Researcher: The target is a DUF6484 domain-containing protein from Betaproteobacteria.

Target sequence: MDHTDLQSVRTLLTDVAGGAKLTGEGVSIATFAGFNGDGQFLVILSDELEPVRALSTIGFTESEVGTKIVVAFEKGNVRSPIIIGRAHERAVSVAMPNFKVDGERVVLRAEREIELRCGDASIVLTRAGKILIRGNYVLTRSRGANKIKGAFVDIN

Starting binder sequence: PSPEKQREYNRRLSPFYELVYNLAYDQAKAEGVPEGELKAEVERRVAKAIAAWQALQAPWLAS

Predicted complex (target, then binder):
Amino acid sequence: MDHTDLQSVRTLLTDVAGGAKLTGEGVSIATFAGFNGDGQFLVILSDELEPVRALSTIGFTESEVGTKIVVAFEKGNVRSPIIIGRAHERAVSVAMPNFKVDGERVVLRAEREIELRCGDASIVLTRAGKILIRGNYVLTRSRGANKIKGAFVDIN
Amino acid sequence: PSPEKQREYNRRLSPFYELVYNLAYDQAKAEGVPEGELKAEVERRVAKAIAAWQALQAPWLAS
Repeated sequence: MDHTDLQSVRTLLTDVAGGAKLTGEGVSIATFAGFNGDGQFLVILSDELEPVRALSTIGFTESEVGTKIVVAFEKGNVRSPIIIGRAHERAVSVAMPNFKVDGERVVLRAEREIELRCGDASIVLTRAGKILIRGNYVLTRSRGANKIKGAFVDIN
Repeated sequence: PSPEKQREYNRRLSPFYELVYNLAYDQAKAEGVPEGELKAEVERRVAKAIAAWQALQAPWLAS
């Protein structure tokens, strides 16, 4: 008569094993992930990179996306994180850009980002594929075709 | 959604995309994903994170 209870126990054990990483007790290091449309804070708590809404005791700006933060959990609930501070870690990274010059081309490489900046003018390339061109005056000119293509184009 | 909401949505998406791309990249590389498979695996993980992020925007976009 107790053979049906083995399946119930097995199910319970599987659920517990799947959630052992997050207990909700104490504090955790997380990453500030910006805001949703209503201005609520978002954090990333786990390797799955899914953002979770959070309360915060401190303010943030959009430029702070990606900073490390300390979170606690309201009543130990891992779905109710509260940002209680910033976590600062000074790491000295000596990442030398690859610079190759020969008679046919010049190559600049970096693992995460390349920035060319002079005053208010800049060109930034990121590992994620973003290209930002900024300046008080930008001119794009060609004798041949000047093509602008994308999934959509947003102009003033 | 209005042009203003679409512009704000794109403005918020951009830094989030950059963040999760870098996190996914570092994680996949640490897991030993081969160099030739790294871009595709990272993009798959990023797409999942973006979908979750978009779900959190949906109430605001509908208002």

Modeller: Every structure and outcome here is a computer prediction, with nothing measured in a lab.

Researcher: In the first round, does predicted binding survive the binder replacements Asn10Asp, Ser14Asp and Gln57Phe?

Modeller: It is predicted to stay about the same. Neither the start nor this variant, with two new acids on helix 1 and an aromatic ring on helix 2, can be placed reliably on the target. The starting design remains the current lead.

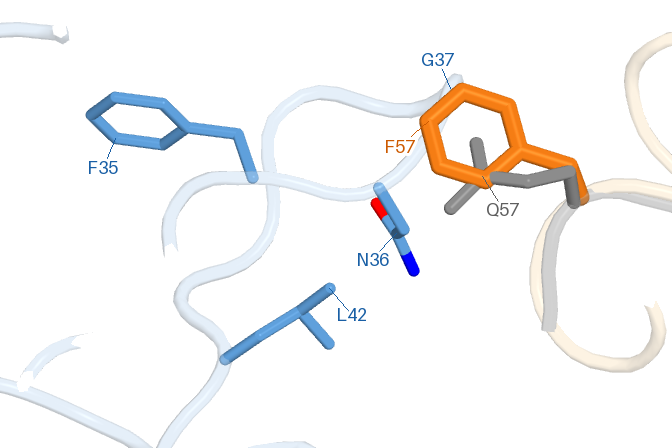
Gln57Phe near target Phe35, Asn36, Gly37 and Leu42, with the old side chain gray, the new one orange and target residues blue. In every panel, a dashed line is a polar contact in that particular model; the text goes by what most predictions agree on, which may be fewer bonds.

Researcher: Do Leu23Met, Gln27Leu and Gln57Glu weaken the interaction?

Modeller: No, the predicted interaction tightens, and a definite pose appears. On helix 1, Met23 rests against target Thr31, Ile44 and Leu49, and Leu27 against target Asp47. On helix 2, Glu57 meets target Asn36 and hydrogen-bonds to the backbone of Gly37. Flexible methionine plausibly suits that largely nonpolar patch, though the credit cannot be divided. All three carry forward.

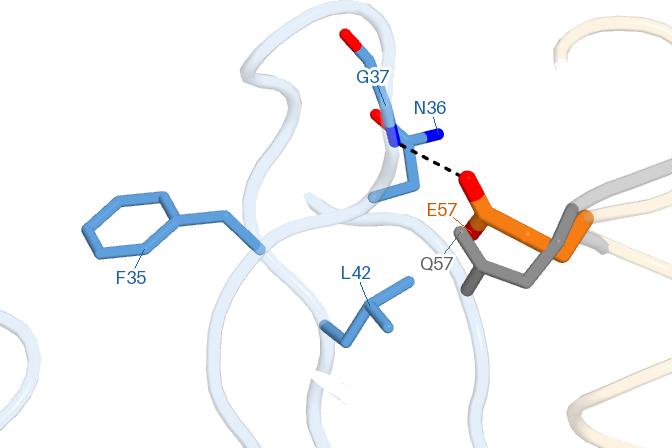
Gln57Glu near target Phe35, Asn36, Gly37 and Leu42.

Researcher: How does a variant with Pro15Gln and Trp53Tyr fare against the current lead?

Modeller: It fares better in the prediction, and both are kept. Pro15, on helix 1, only grazes target Val65, whereas Gln15 packs against it and hydrogen-bonds to the backbone of target Glu62. On helix 2, Tyr53 keeps tryptophan's contact with target Pro51 and adds Leu42. Removing a proline may also steady the helix.

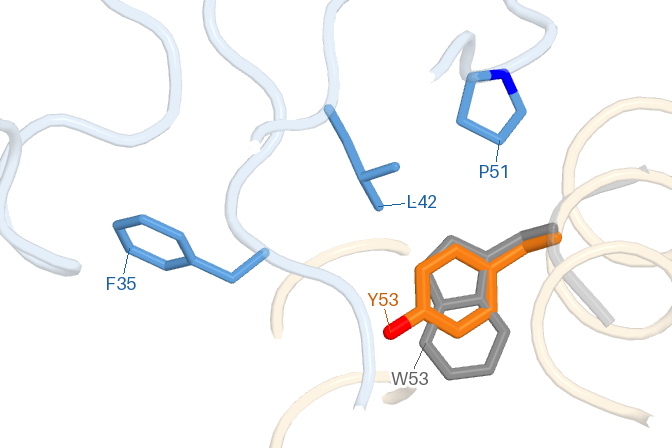
Trp53Tyr near target Phe35, Leu42 and Pro51.

Researcher: Say we put in Gln15Trp, Leu19Trp and Ala49Trp. Gain, loss, or no real change?

Modeller: A large predicted loss, with no reliable pose. In the current lead, Gln15 makes its hydrogen bond, Leu19 lies against target Ala33 and Val65, and binder Ala49 meets target Leu49. Three tryptophans are probably more bulk than these sites can take together.

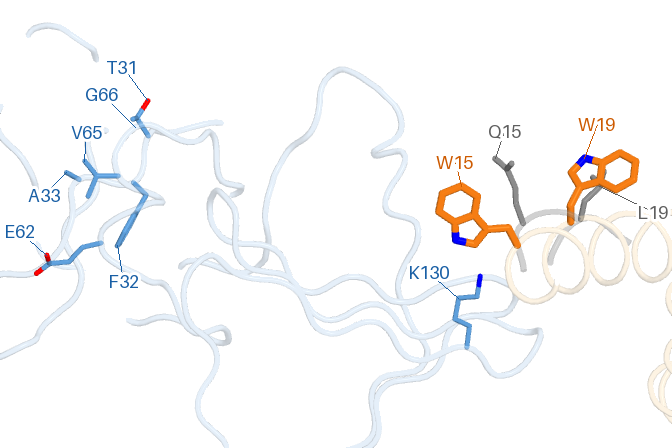
Leu19Trp and Gln15Trp near target Ala33, Glu62, Val65 and Gly66.

Researcher: Does binding survive Glu18Leu, Ala49Phe and Trp60Leu intact?

Modeller: No, predicted binding weakens sharply, and the placement becomes uncertain. Binder Glu18 hydrogen-bonds to target Thr126, while Trp60, late in helix 2, covers target Gly37 and Asp38 and bonds to the Gly37 backbone. Leucine side chains can make neither bond, and Phe49 may crowd target Leu49. Any of the three could be responsible.

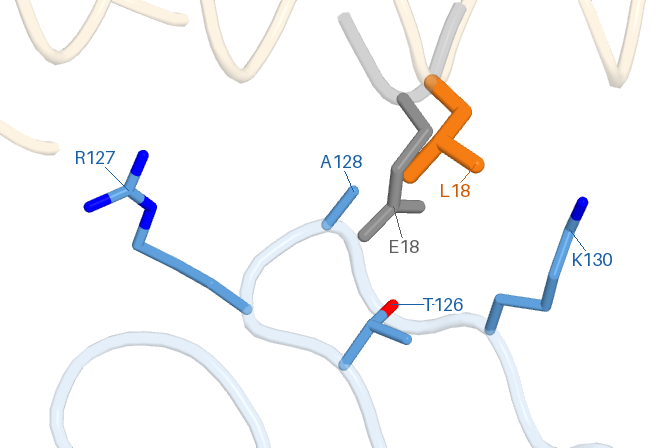
Glu18Leu near target Thr126, Arg127, Ala128 and Lys130.

Researcher: Do Glu18Ile, Lys48Arg and Tyr53Leu weaken the interaction?

Modeller: Yes, the modelled interaction weakens greatly, leaving no dependable pose. The replacements affect Glu18's bond to target Thr126, binder Lys48's salt bridge to target Glu48, and Tyr53's packing against target Leu42 and Pro51. Arginine preserves the charge, so the other two seem likelier causes.

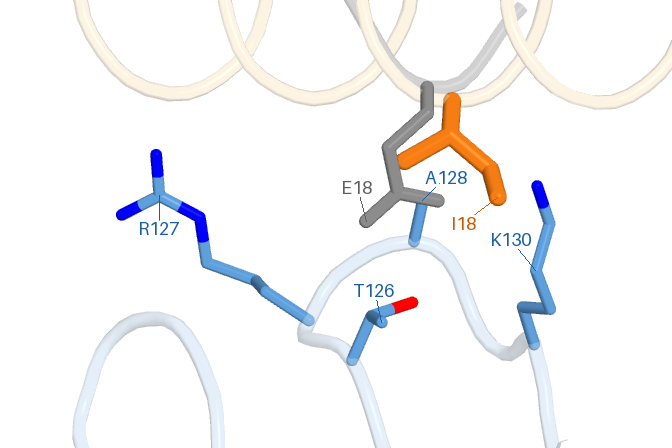
Glu18Ile, overlaid on the earlier design's pose, near target Thr126, Arg127 and Ala128.

Researcher: How does the pair Arg11Leu and Arg12Leu compare with the current lead?

Modeller: It is predicted to fare far worse, with no clear docking position. On helix 1, Arg11 forms a salt bridge with target Glu62, and Arg12 brushes target Phe35, Asn36, Gly37 and Glu62. Two leucines may suit this partly polar edge poorly, but the result does not show that either arginine is needed individually.

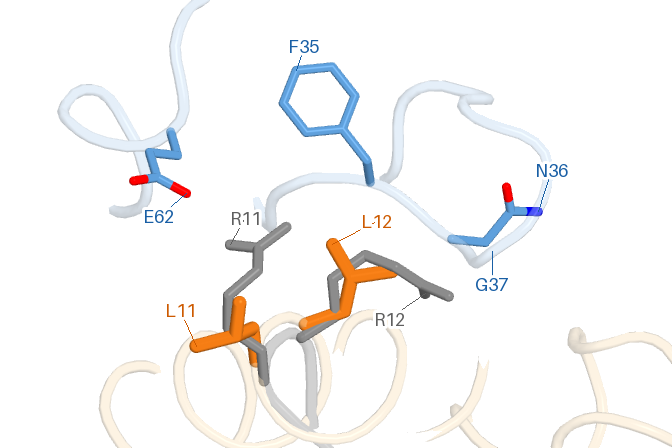
Arg12Leu and Arg11Leu near target Phe35, Asn36, Gly37 and Glu62.

Researcher: Suppose we introduce Glu8Lys, Ala24Gly and Tyr53Leu. Gain, loss, or neither?

Modeller: A heavy computed loss, without a trustworthy pose. Binder Glu8 sits near the like-charged target Glu62, so lysine looks helpful on paper. However, Ala24, which skims target Leu49, becomes a glycine that may loosen helix 1, and position 53 again loses its ring. Those costs could outweigh any benefit from the charge.

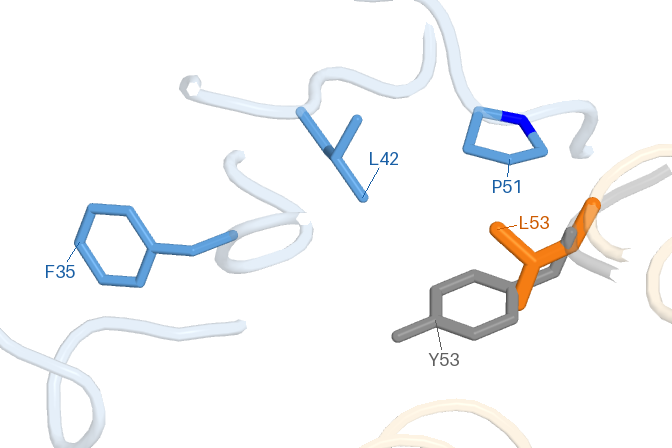
Tyr53Leu, overlaid on the earlier design's pose, near target Phe35, Leu42 and Pro51.

Researcher: Does binding hold up under Val20Ala, Asp26Glu and Trp60Phe?

Modeller: No, it is expected to fall steeply, and the pose is unresolved. Binder Val20 touches target Leu49, Asp26 pairs with target Arg112 and Arg127, and Trp60 bonds to target Gly37. These replacements look mild, yet alanine offers less packing surface, glutamate extends the charge's reach, and phenylalanine lacks the ring NH. Their effects cannot be separated here.

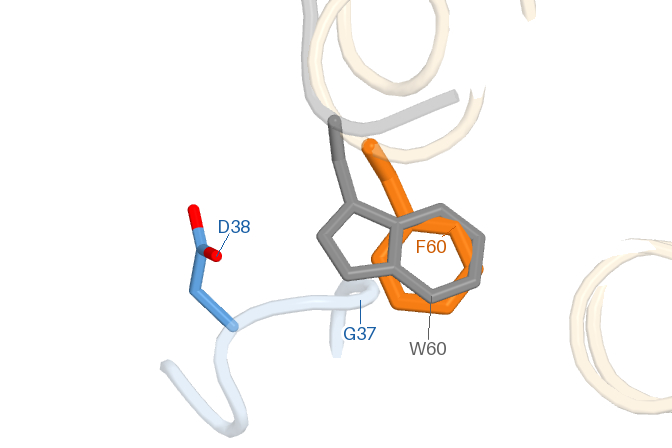
Trp60Phe, overlaid on the earlier design's pose, near target Gly37 and Asp38.

Researcher: Do Phe16Trp, Glu18Lys and Lys39Glu weaken the interaction?

Modeller: No, it is predicted to tighten, and all three join the current lead. On helix 1, Trp16 keeps phenylalanine's contacts with target Ala33, Ile44 and Pro51 and also reaches Leu49. Lys18 trades the bond to target Thr126 for a salt bridge with Glu113. Binder position 39 has no lasting contact either way. Broader packing and the new charge pair plausibly explain the gain, although helix 2 gives up packing against target Leu42 and Leu49.

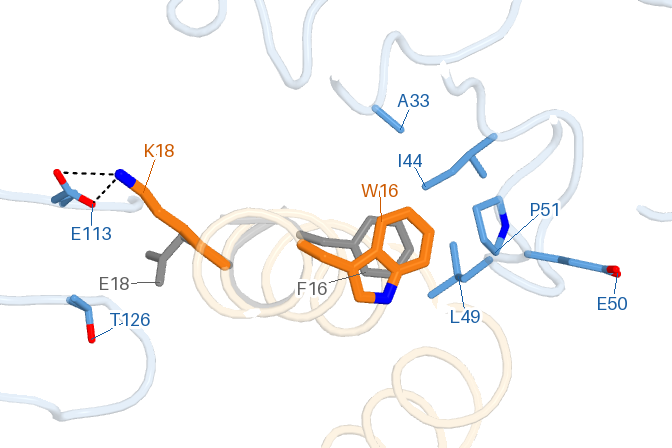
Phe16Trp and Glu18Lys near target Ala33, Ile44, Leu49, Pro51, Glu113 and Thr126.

Researcher: How does a variant with Val20Tyr, Asn22Glu and Leu27Glu fare?

Modeller: Far worse, by prediction, and it finds no convincing placement. Binder Val20 and Leu27 both contact target Leu49, with Leu27 also against Asp47. Binder Asn22 leans on target Arg112 and hydrogen-bonds to Arg127. Tyrosine may be too large, and Glu27 would bring an acid beside an acid.

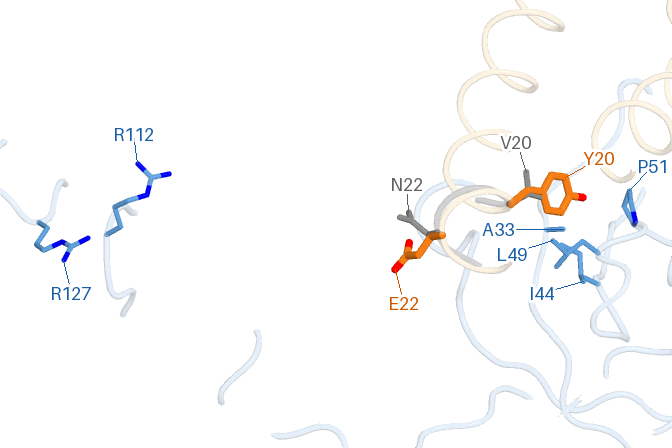
Val20Tyr and Asn22Glu near target Ile44, Leu49, Arg112 and Arg127.

Researcher: Say we make Arg12Leu, Leu56Asp and Glu57Met. Gain, loss, or no real change?

Modeller: A large modelled loss, with the pose in doubt. Binder Arg12 and Glu57 both rest on target Asn36, and Leu56 on target Pro51 and Arg53. Aspartate might pair with that arginine, but it sacrifices nonpolar surface and favors helices less. No single cause is isolated.

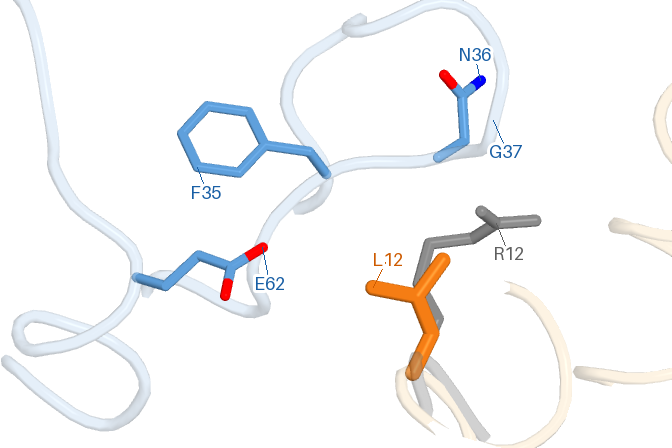
Arg12Leu, overlaid on the earlier design's pose, near target Phe35, Asn36, Gly37 and Glu62.

Researcher: Does binding survive Glu57Ser alone?

Modeller: No, predicted binding weakens greatly. Serine still touches target Asn36, so the local contact does not explain it. Elsewhere, binder Trp16 and Leu19 lose target Ile44, and binder Glu8 approaches target Glu62, though Arg12 gains bonds to target Asn36 and Glu62. Glu57 may help hold the whole binder in a favorable orientation.

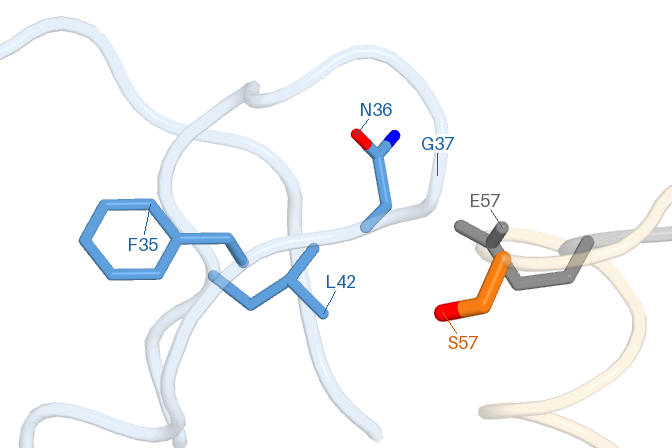
Glu57Ser near target Phe35, Asn36, Gly37 and Leu42.

Researcher: Does Tyr53Phe weaken the interaction?

Modeller: Yes, it weakens the predicted interaction. In the current lead, Tyr53 only grazes target Phe35, Leu42 and Pro51. Phenylalanine packs more closely on the last two, but binder Trp16 loses target Ala33 and Ile44, and binder Leu19 loses Ile44 while gaining Thr31. Removing the hydroxyl seems to improve local packing at the expense of helix 1, and tyrosine stays.

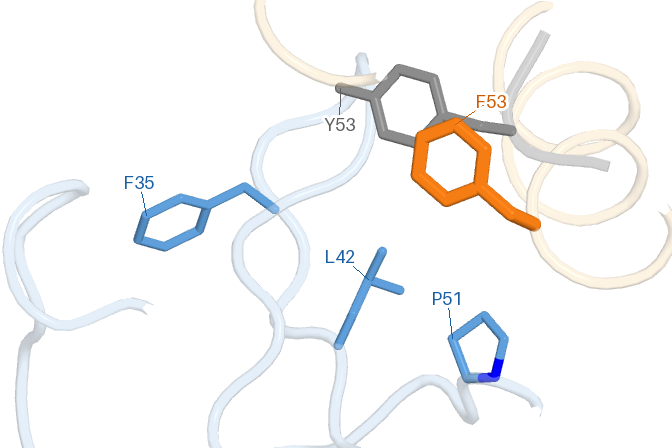
Tyr53Phe near target Phe35, Leu42 and Pro51.

Researcher: How do Val20Trp and Leu27Arg fare against the current lead?

Modeller: Far worse in the prediction, with no settled pose. Both original residues pack against target Leu49. Arginine could in principle pair with target Asp47, but excess bulk at binder position 20 or a charge beside that leucine may cost more.

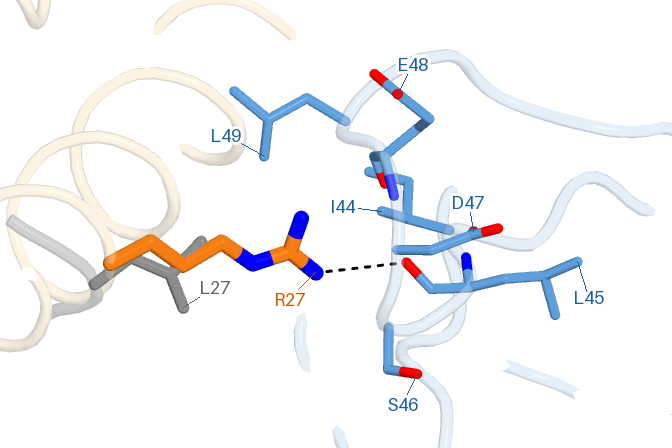
Leu27Arg near target Ile44, Asp47, Glu48 and Leu49.

Researcher: Suppose we introduce Arg11Ala. Gain, loss, or no real change?

Modeller: A large predicted gain, and it is kept. The salt bridge to target Glu62 disappears, and alanine makes no persistent contact. Meanwhile, binder Tyr53 and Leu56 regain target Leu42, and Trp60 recovers its bond to the target's Gly37 backbone. A small, helix-friendly residue may let helix 2 seat better. This also suggests that the earlier double-leucine loss has a cause other than the missing Arg11 bridge.

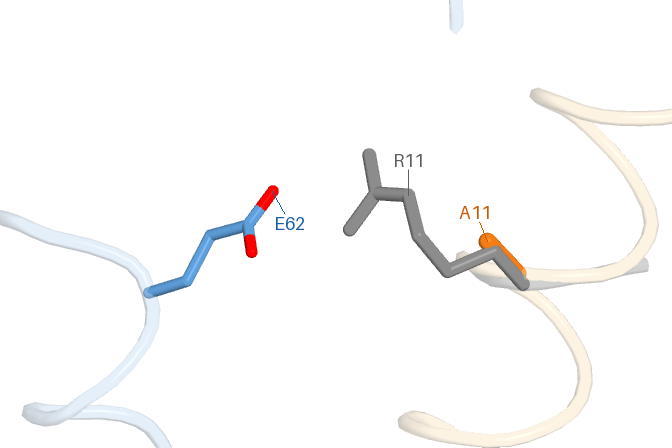
Arg11Ala near target Glu62.

Researcher: Does binding survive Asn22Lys, Ala24Leu and Glu57Val intact?

Modeller: No, computed binding drops sharply, and no pose is reliable. Lysine puts a positive charge where Asn22 meets target Arg112 and Arg127. Leucine adds bulk where Ala24 just reaches target Leu49, and valine cannot reproduce Glu57's hydrogen bond to target Gly37. Each could contribute.

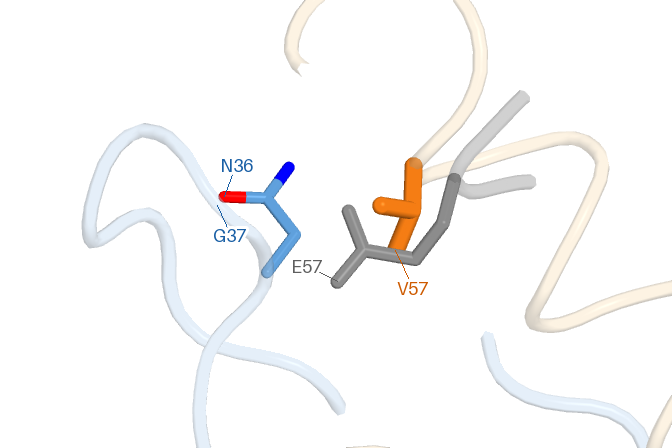
Glu57Val near target Asn36 and Gly37.

Researcher: Do Val20Leu, Asn22Ala and Ala24Ser weaken the interaction?

Modeller: Yes, the predicted interaction is much weaker. Leu20 still packs against target Leu49 and Ser24 still skims it, but Ala22 loses asparagine's contacts with target Arg112 and Arg127. Binder Tyr25 also leaves target Arg127, Asp26 loses its bridge to target Arg112, and Trp16 leaves target Leu49. That points toward Asn22 as an organizer of this patch, without isolating it.

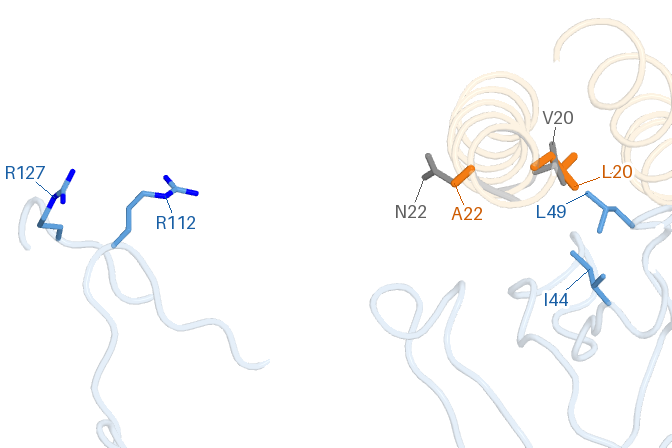
Val20Leu and Asn22Ala near target Ile44, Leu49, Arg112 and Arg127.

Researcher: Which design comes out best overall?

Modeller: The one carrying Arg11Ala, Pro15Gln, Phe16Trp, Glu18Lys, Leu23Met, Gln27Leu, Lys39Glu, Trp53Tyr and Gln57Glu. It is predicted to bind far better than the start, with a confidently modelled interface.

Final binder sequence: PSPEKQREYNARLSQWYKLVYNMAYDLAKAEGVPEGELEAEVERRVAKAIAAYQALEAPWLAS

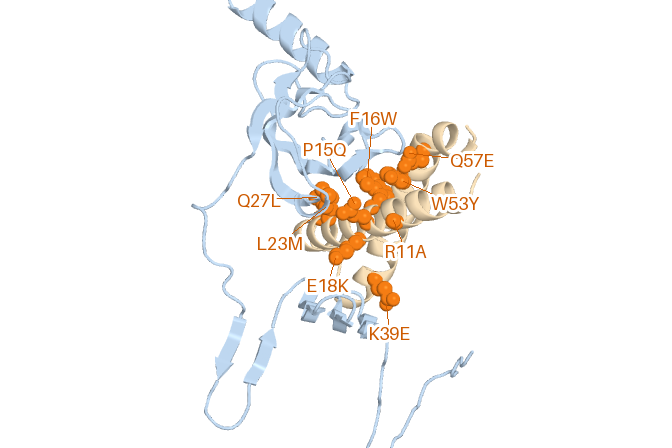
The whole final complex, with the target pale blue, the binder pale orange and side chains that differ from the start as orange spheres.

Researcher: What does this target want from a binder?

Modeller: The predictions favor a nonpolar face on helix 1, where Trp16, Leu19, Val20, Met23 and Leu27 cover the target patch around Ala33, Ile44 and Leu49. Matched polar groups surround it: binder Gln15 for the target's Glu62 backbone, Lys18 for target Glu113, and Asn22 and Asp26 for target Arg112 and Arg127.

On helix 2, they favor Tyr53 and Leu56 against target Leu42, Lys48 opposite target Glu48, and Glu57 and Trp60 hydrogen-bonding to the target's Gly37 backbone. Single replacements give the firmest evidence, preferring alanine over arginine at binder position 11, tyrosine over phenylalanine at 53, and glutamate over serine at 57.

Grouped replacements argue more tentatively against large aromatics at binder positions 15, 19, 20 and 49, leucine at 12, a charge at 27, and removing Asn22 or Trp60. The predictions also disfavor securing one salt bridge or one snug contact at the cost of packing elsewhere in the interface.